Target, a Dabb family protein from a Nitrospinota bacterium: MIRHVVLFKLKEGFGPEHGKRLADALTALKGSTGGLMVECETGLDVVRGGNSYDLALNTVFRSVGDLEKYRVHPEHKKVLELIGELCSTRCAVDYEIKAG

Starting minibinder: SYSAALRRFVSEGLARGIFDPEMLRDWGASDAQVREVTRAVREAARERPASEGDKERILRLLADLELSEGQAAALFIHS

In silico complex, binder last:
């Protein structure tokens, strides 16, 4: 299985309400992308440290193939527009996990 | 007029080979407009890193299509 983790930083001038809007849009993808996501969790940062980003997405897919189906899904593309509007940057890592 | 954030997404996408011309068509760009942007992206990707002039040309073409910041960035983002 594949764990897909993304961290987002909001543009200057955006705050918790914008972070929540993005988190809610990302969480909704679990239901709207046809069962491709085994797990989906979002979280707003609560530490606010010097190296902190603003929002995390943590997802699990059954395979790299399912992750690619998710990336091209029309509902995911709509969220890419929101990411581009709200975020100054993002970073991601994808790694293999055993369990279920 | 486009922000530093958009310029960063464009730079990252070019370096990683990320560009989605299908989204341009979905937003109503003509075949000629899609070809023009696609050519500019391919030319910019020949250099590593892409030149500032090549990136500026892409940004001008996106602005001429009146894409929002979110739309323009989405062309260069996978996740």
């Amino acid at each position: 299985m594949i764990r897909h983790v993304v961290l987002f930083k909001l543009k200057e001038g955006f705050g918790p309400e914008h972070g929540k809007r993005l988190a809610d849009a990302l969480t909704a993808l679990k239901g709207s992308t046809g069962g491709l996501m085994v797990e989906c969790e979002t979280g707003l940062d609560v530490v606010r440290g010097g190296n902190s980003y603003d929002l995390a997405l943590n997802t699990v897919f059954r395979s790299v193939g399912d992750l690619e189906k998710y990336r091209v899904h029309p509902e995911h593309k709509k969220v890419l527009e929101l990411i581009g509007e709200l975020c100054s940057t993002r970073c991601a890592v994808d790694y293999e996990i055993k369990a279920g | 007029s486009y922000s530093a954030a958009l310029r960063r997404f464009v730079s990252e996408g070019l370096a990683r080979g990320i560009f989605d011309p299908e989204m341009l068509r979905d937003w109503g760009a003509s075949d000629a407009q899609v070809r023009e942007v696609t050519r500019a992206v391919r030319e910019a990707a020949r250099e590593r890193p892409a030149s500032e002039g090549d990136k500026e040309r892409i940004l001008r073409l996106l602005a001429d299509l009146e894409l929002s910041e979110g739309q323009a960035a989405a062309l260069f983002i996978h996740s």

All structures and binding changes described here were computed, not measured.

## Candidate 1

Relative to the starting design, the first incumbent, mutating binder Ser3 to Trp was predicted to make binding far worse. Ser3 lay in a loop and only grazed target Lys11. The variant could not be placed reliably on the target, leaving the cause unclear.

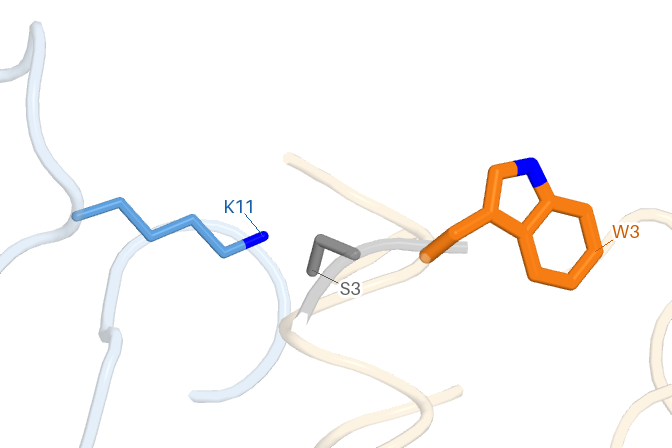
Ser3 to Trp near target Lys11, overlaid on the earlier pose, with the old side chain gray, the new one orange and the target residue blue. Throughout, dashed lines are the polar contacts of just the one model drawn; the discussion ignores those that don't recur across predictions.

## Candidate 2

Predicted engagement of the target by the Ser3 to Leu variant waned. Leu3 made no stable contact, although binder Tyr2 now rested against target Lys11 and binder Ser79 hydrogen-bonded to target His76. These gains did not explain the decline.

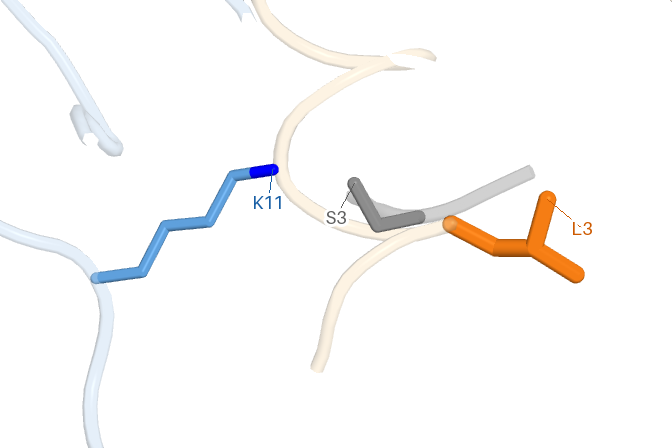
Ser3 to Leu, with target Lys11.

## Candidate 3

The binder was modified through Arg8 to Trp and Ala74 to Met, and its predicted affinity fell sharply. Arg8, in helix 1, had hydrogen-bonded to the backbone of target Ser88, while Ala74, in helix 5, had fitted against target Leu80 and Glu81. No dependable pose emerged. Methionine may have crowded a snug site, but its effect was not isolated.

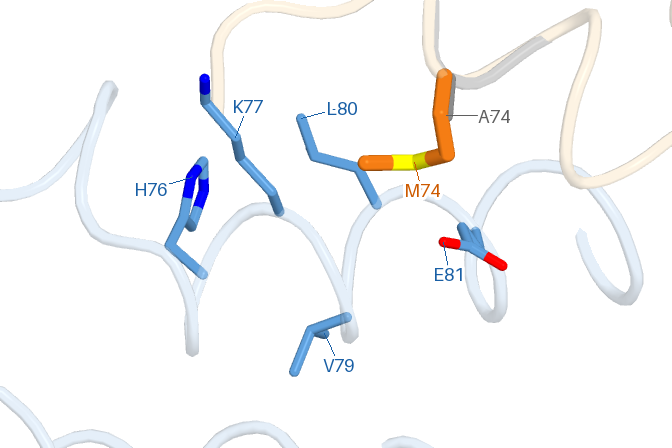
Ala74 to Met overlaid on the earlier pose, near target Lys77, Leu80 and Glu81.

## Candidate 4

Relative to the incumbent, the Phe9 to Gly variant was predicted to bind worse. The ring had extended from helix 1 across target Cys87, Ser88 and Thr89. Glycine kept none of this packing, and the hydrogen bond from binder Arg8 to target Ser88 also disappeared, suggesting that the ring helped seat the helix against the target strand.

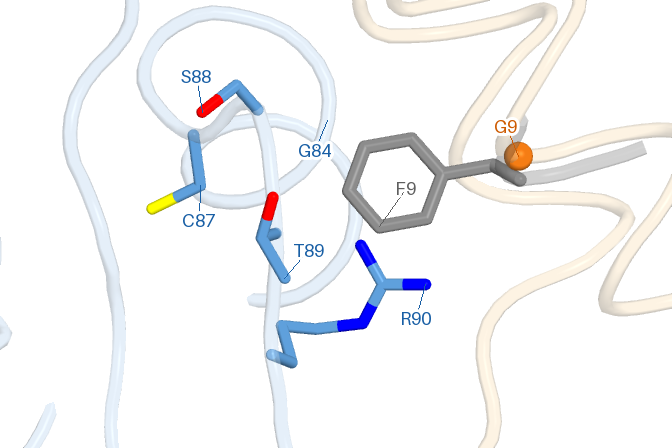
Phe9 to Gly, with target Cys87, Ser88 and Thr89.

## Candidate 5

Modelled engagement by the variant carrying Asp20 to Tyr and Ile77 to Thr waned greatly. Of these binder loop residues, Tyr20 gave up a salt bridge to target Lys77 for only glancing contacts, while Thr77 still lay against target Leu80 and Arg90. Either the lost charge pair or a more polar neighbor for the leucine could have been responsible. A new hydrogen bond from binder Ser79 to target His76 apparently did not compensate.

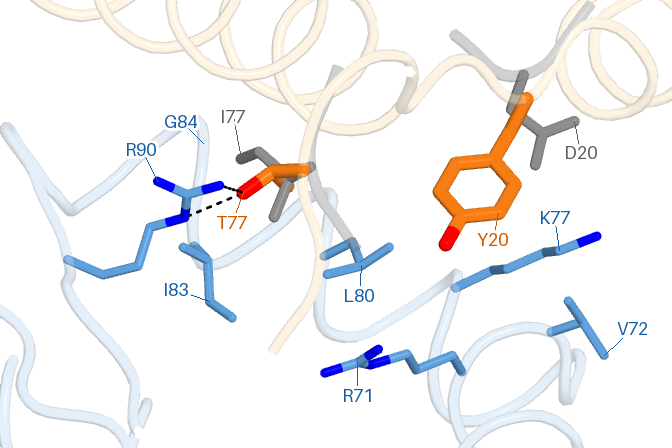
Asp20 to Tyr and Ile77 to Thr, with target Lys77, Leu80 and Arg90.

## Candidate 6

The binder was modified through Leu6 to Ala and Ser79 to Ala, and its predicted affinity rose. Position 6, in helix 1, had no stable target contact before or after. At the binder's C terminus, backbone hydrogen bonding shifted from target Arg90 to His4 and His76. The tail may have settled more favorably, though neither mutation was tested alone. Both were carried forward.

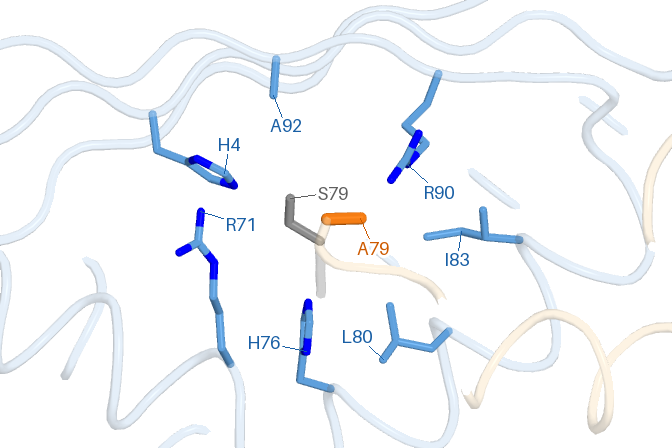
Ser79 to Ala, with target His4, His76 and Arg90.

## Candidate 7

Relative to the new incumbent, the variant with Ala29 to Lys and Asp54 to Ser was expected to bind better. Neither position, in a loop and helix 4 respectively, consistently touched the target in either form, and binder Ala79 lost its hydrogen bond to target His4. The contacts did not account for the improvement. Both mutations were retained.

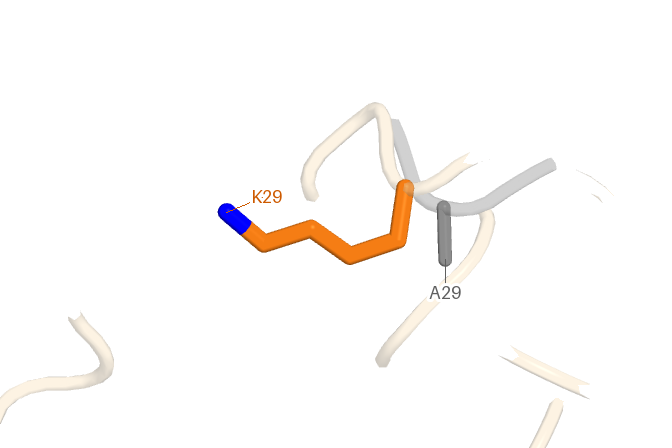
Ala29 to Lys, with no target residue near enough to show.

## Candidate 8

Predicted engagement by the Ala79 to Ile variant intensified. The terminal alanine had offered a backbone hydrogen bond to target His76. Isoleucine instead bonded through its backbone to target Arg71 and nestled against Val6, Ile83 and Arg90. Its branched hydrocarbon side chain plausibly covered nonpolar surface beyond alanine's reach. This candidate became the incumbent.

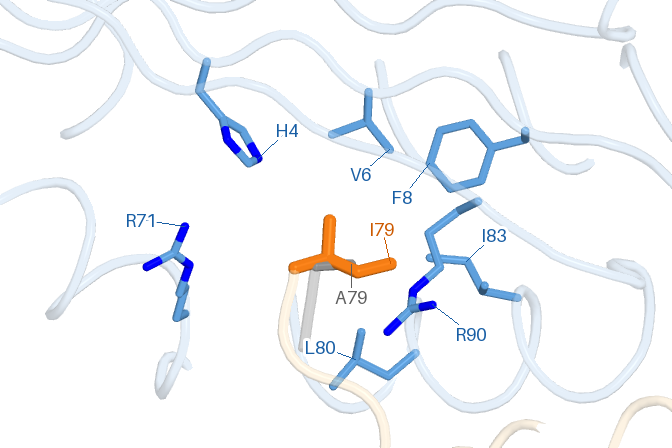
Ala79 to Ile, with target Val6, Arg71, Ile83 and Arg90.

## Candidate 9

With Phe9 to Tyr and Asp20 to Pro, the binder's computed affinity fell steeply. Phe9 had covered target Cys87 through Arg90, and Asp20 had paired with target Lys77. The variant had no reliable pose. A poorly accommodated hydroxyl, the missing charge and a stiffened loop were all possible causes.

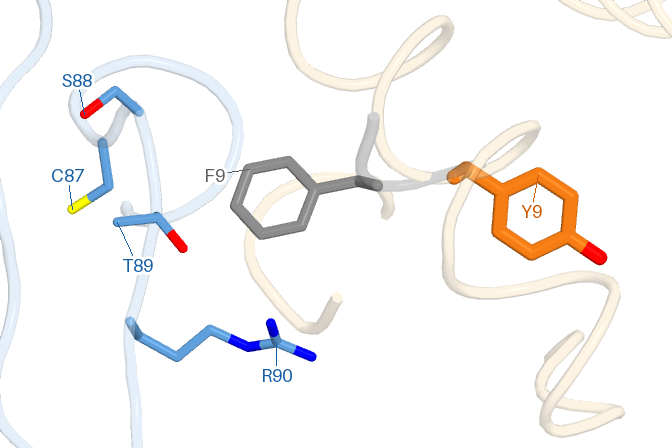
Phe9 to Tyr overlaid on the earlier pose, with target Cys87 through Arg90.

## Candidate 10

Relative to the incumbent, the variant with Ala73 to Ile and Ile79 to Arg was predicted to bind far worse. Position 73, in helix 5, stayed against target Gly84, and the backbone of binder Gly70 gained a hydrogen bond to target Glu85. Arg79, however, kept none of isoleucine's contacts. A charged side chain likely suited that largely nonpolar site poorly, although bulk at position 73 may also have mattered.

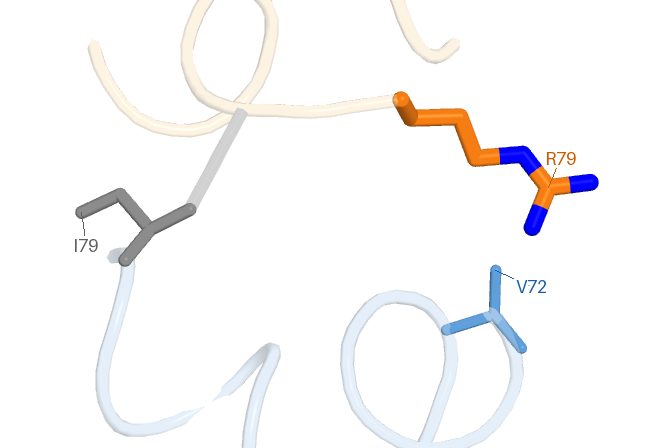
Ile79 to Arg near target Val72, with the old binder overlaid on the new pose.

## Candidate 11

Modelled engagement by the Ala74 to Ile variant waned markedly. Ile74 still touched target Leu80 and Glu81, but the salt bridge from binder Asp20 to target Lys77 broke, and binder Ile79 replaced Ile77 against target Leu80. The larger side chain seemingly acted as a wedge, disturbing contacts elsewhere.

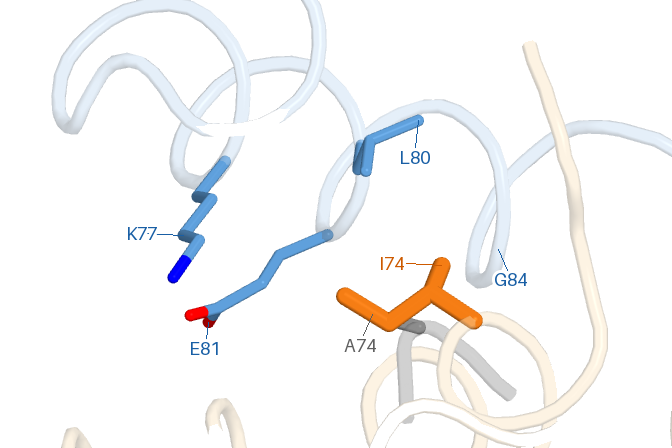
Ala74 to Ile, with target Lys77, Leu80, Glu81 and Gly84.

## Candidate 12

The binder was modified through Asp20 to Trp and Ile77 to Ser, and its expected affinity fell sharply. The mutations removed both the carboxylate that paired with target Lys77 and the hydrophobic side chain that met target Leu80. Either loss could have mattered, and the complex could not be modelled with confidence.

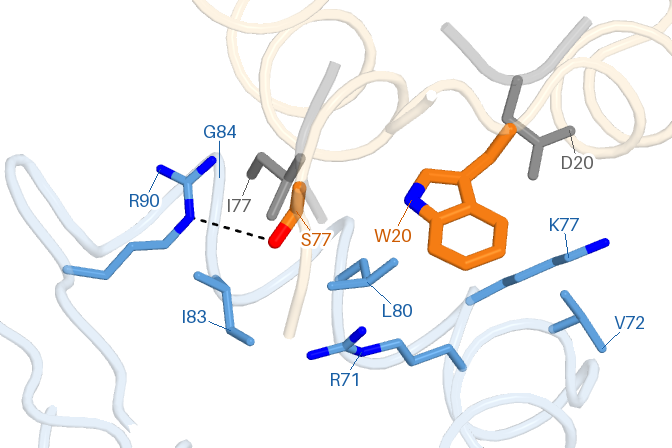
Asp20 to Trp and Ile77 to Ser, with target Lys77, Leu80 and Ile83.

## Candidate 13

Relative to the incumbent, the variant with Phe9 to Gln and Gly70 to Tyr was expected to bind far worse. Phe9 had lain along target Cys87 through Arg90, while Gly70, in helix 5, had skimmed target Leu80, Glu81, Gly84 and Glu85. No trustworthy pose was obtained, so lost aromatic packing and crowding by tyrosine remained conjectures.

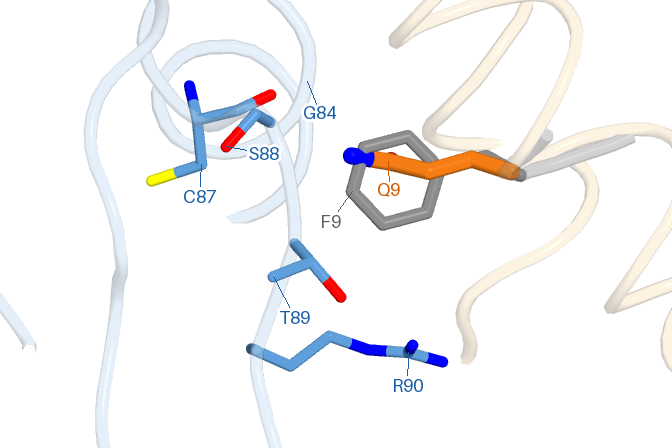
Phe9 to Gln overlaid on the earlier pose, with target Gly84 and Cys87 through Arg90.

## Candidate 14

Predicted engagement by the Arg8 to Ile variant persisted essentially unchanged. In the incumbent, Arg8 merely brushed target Ser88, so little was presumably lost when isoleucine made no stable contact. The mutation was not kept.

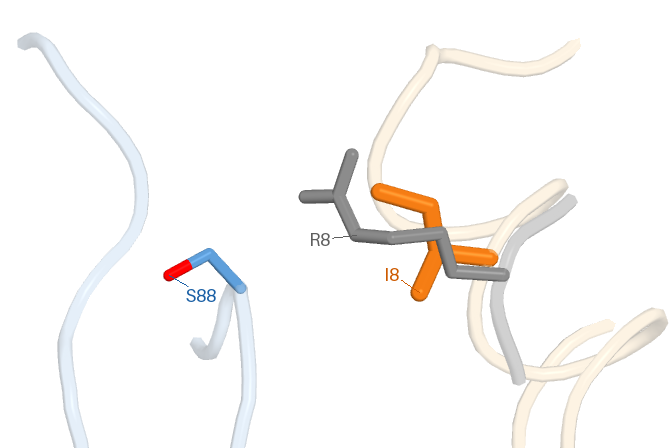
Arg8 to Ile, with target Ser88.

## Candidate 15

With Arg16 to Glu and Trp27 to His, the binder's computed affinity held roughly steady. In helix 1, Glu16 removed a positive charge near target Arg90 without forming a salt bridge. In helix 2, His27 preserved tryptophan's hydrogen bond to target Glu81 but not its packing. The effects may have been small or may have cancelled, and the incumbent stood.

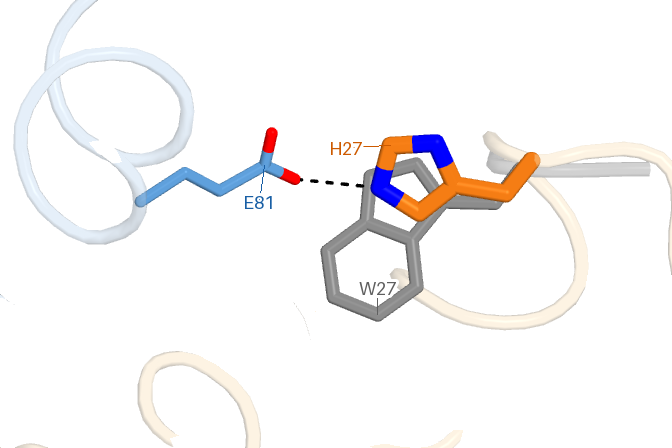
Trp27 to His, with target Glu81.

## Candidate 16

Relative to the incumbent, the variant with Met23 to Glu and Gly70 to Lys was predicted to bind far worse. Glu23, in helix 2, stayed against target Lys77 and added a salt bridge to it, while Lys70 leaned on target Glu81 and paired with Glu85. However, Glu23 also sat near the like charge of target Glu81, which lost its hydrogen bond to binder Trp27. Repulsion or crowding may have outweighed the new charge pairs.

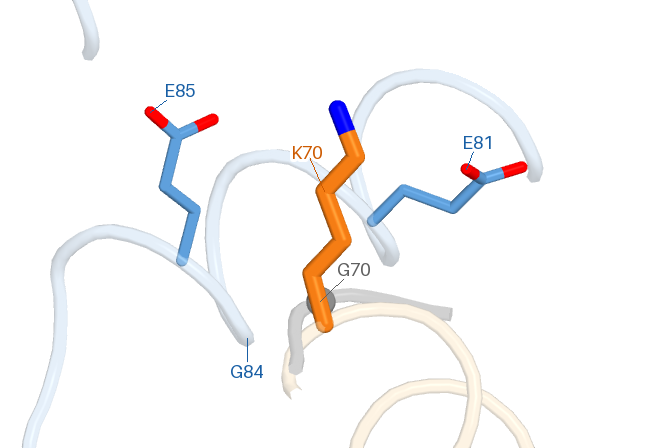
Gly70 to Lys, with target Glu81, Gly84 and Glu85.

## Final design and target preferences

The best design overall was candidate 8: SYSAAARRFVSEGLARGIFDPEMLRDWGKSDAQVREVTRAVREAARERPASEGSKERILRLLADLELSEGQAAALFIHI

It carried Leu6 to Ala, Ala29 to Lys, Asp54 to Ser and Ser79 to Ile, and was predicted to bind far better than the start, with a confidently modelled interface.

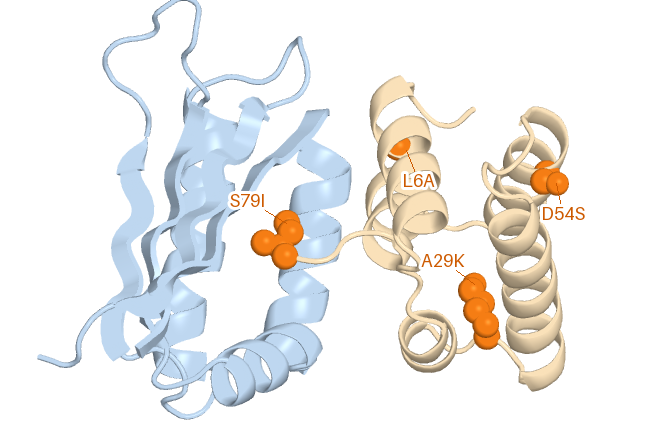
The final complex, with the target pale blue, the binder pale orange and side chains differing from the start as orange spheres.

The predictions favored hydrophobic side chains sized to their sites. Single mutations supported an aromatic ring at binder position 9 along target Cys87 through Arg90, a small residue at 74 against target Leu80 and Glu81, and a branched nonpolar residue at 79 against target Val6 and Ile83. Paired mutations suggested, less firmly, keeping an acid at binder position 20 for target Lys77 and a hydrophobic residue at 77 for target Leu80. Salt bridges from binder Glu12 and Glu69 to target Arg90 and Lys11, respectively, were present but untested.

Binder positions 8, 16 and 27 tolerated some change. The predictions disfavored large hydrophobic residues at position 3 and bulk at 74, and possibly bulk at 70 and 73 or charge at 23 and 79. They generally favored preserving the close fit of helix 5, and extra salt bridges alone did not ensure better predicted binding.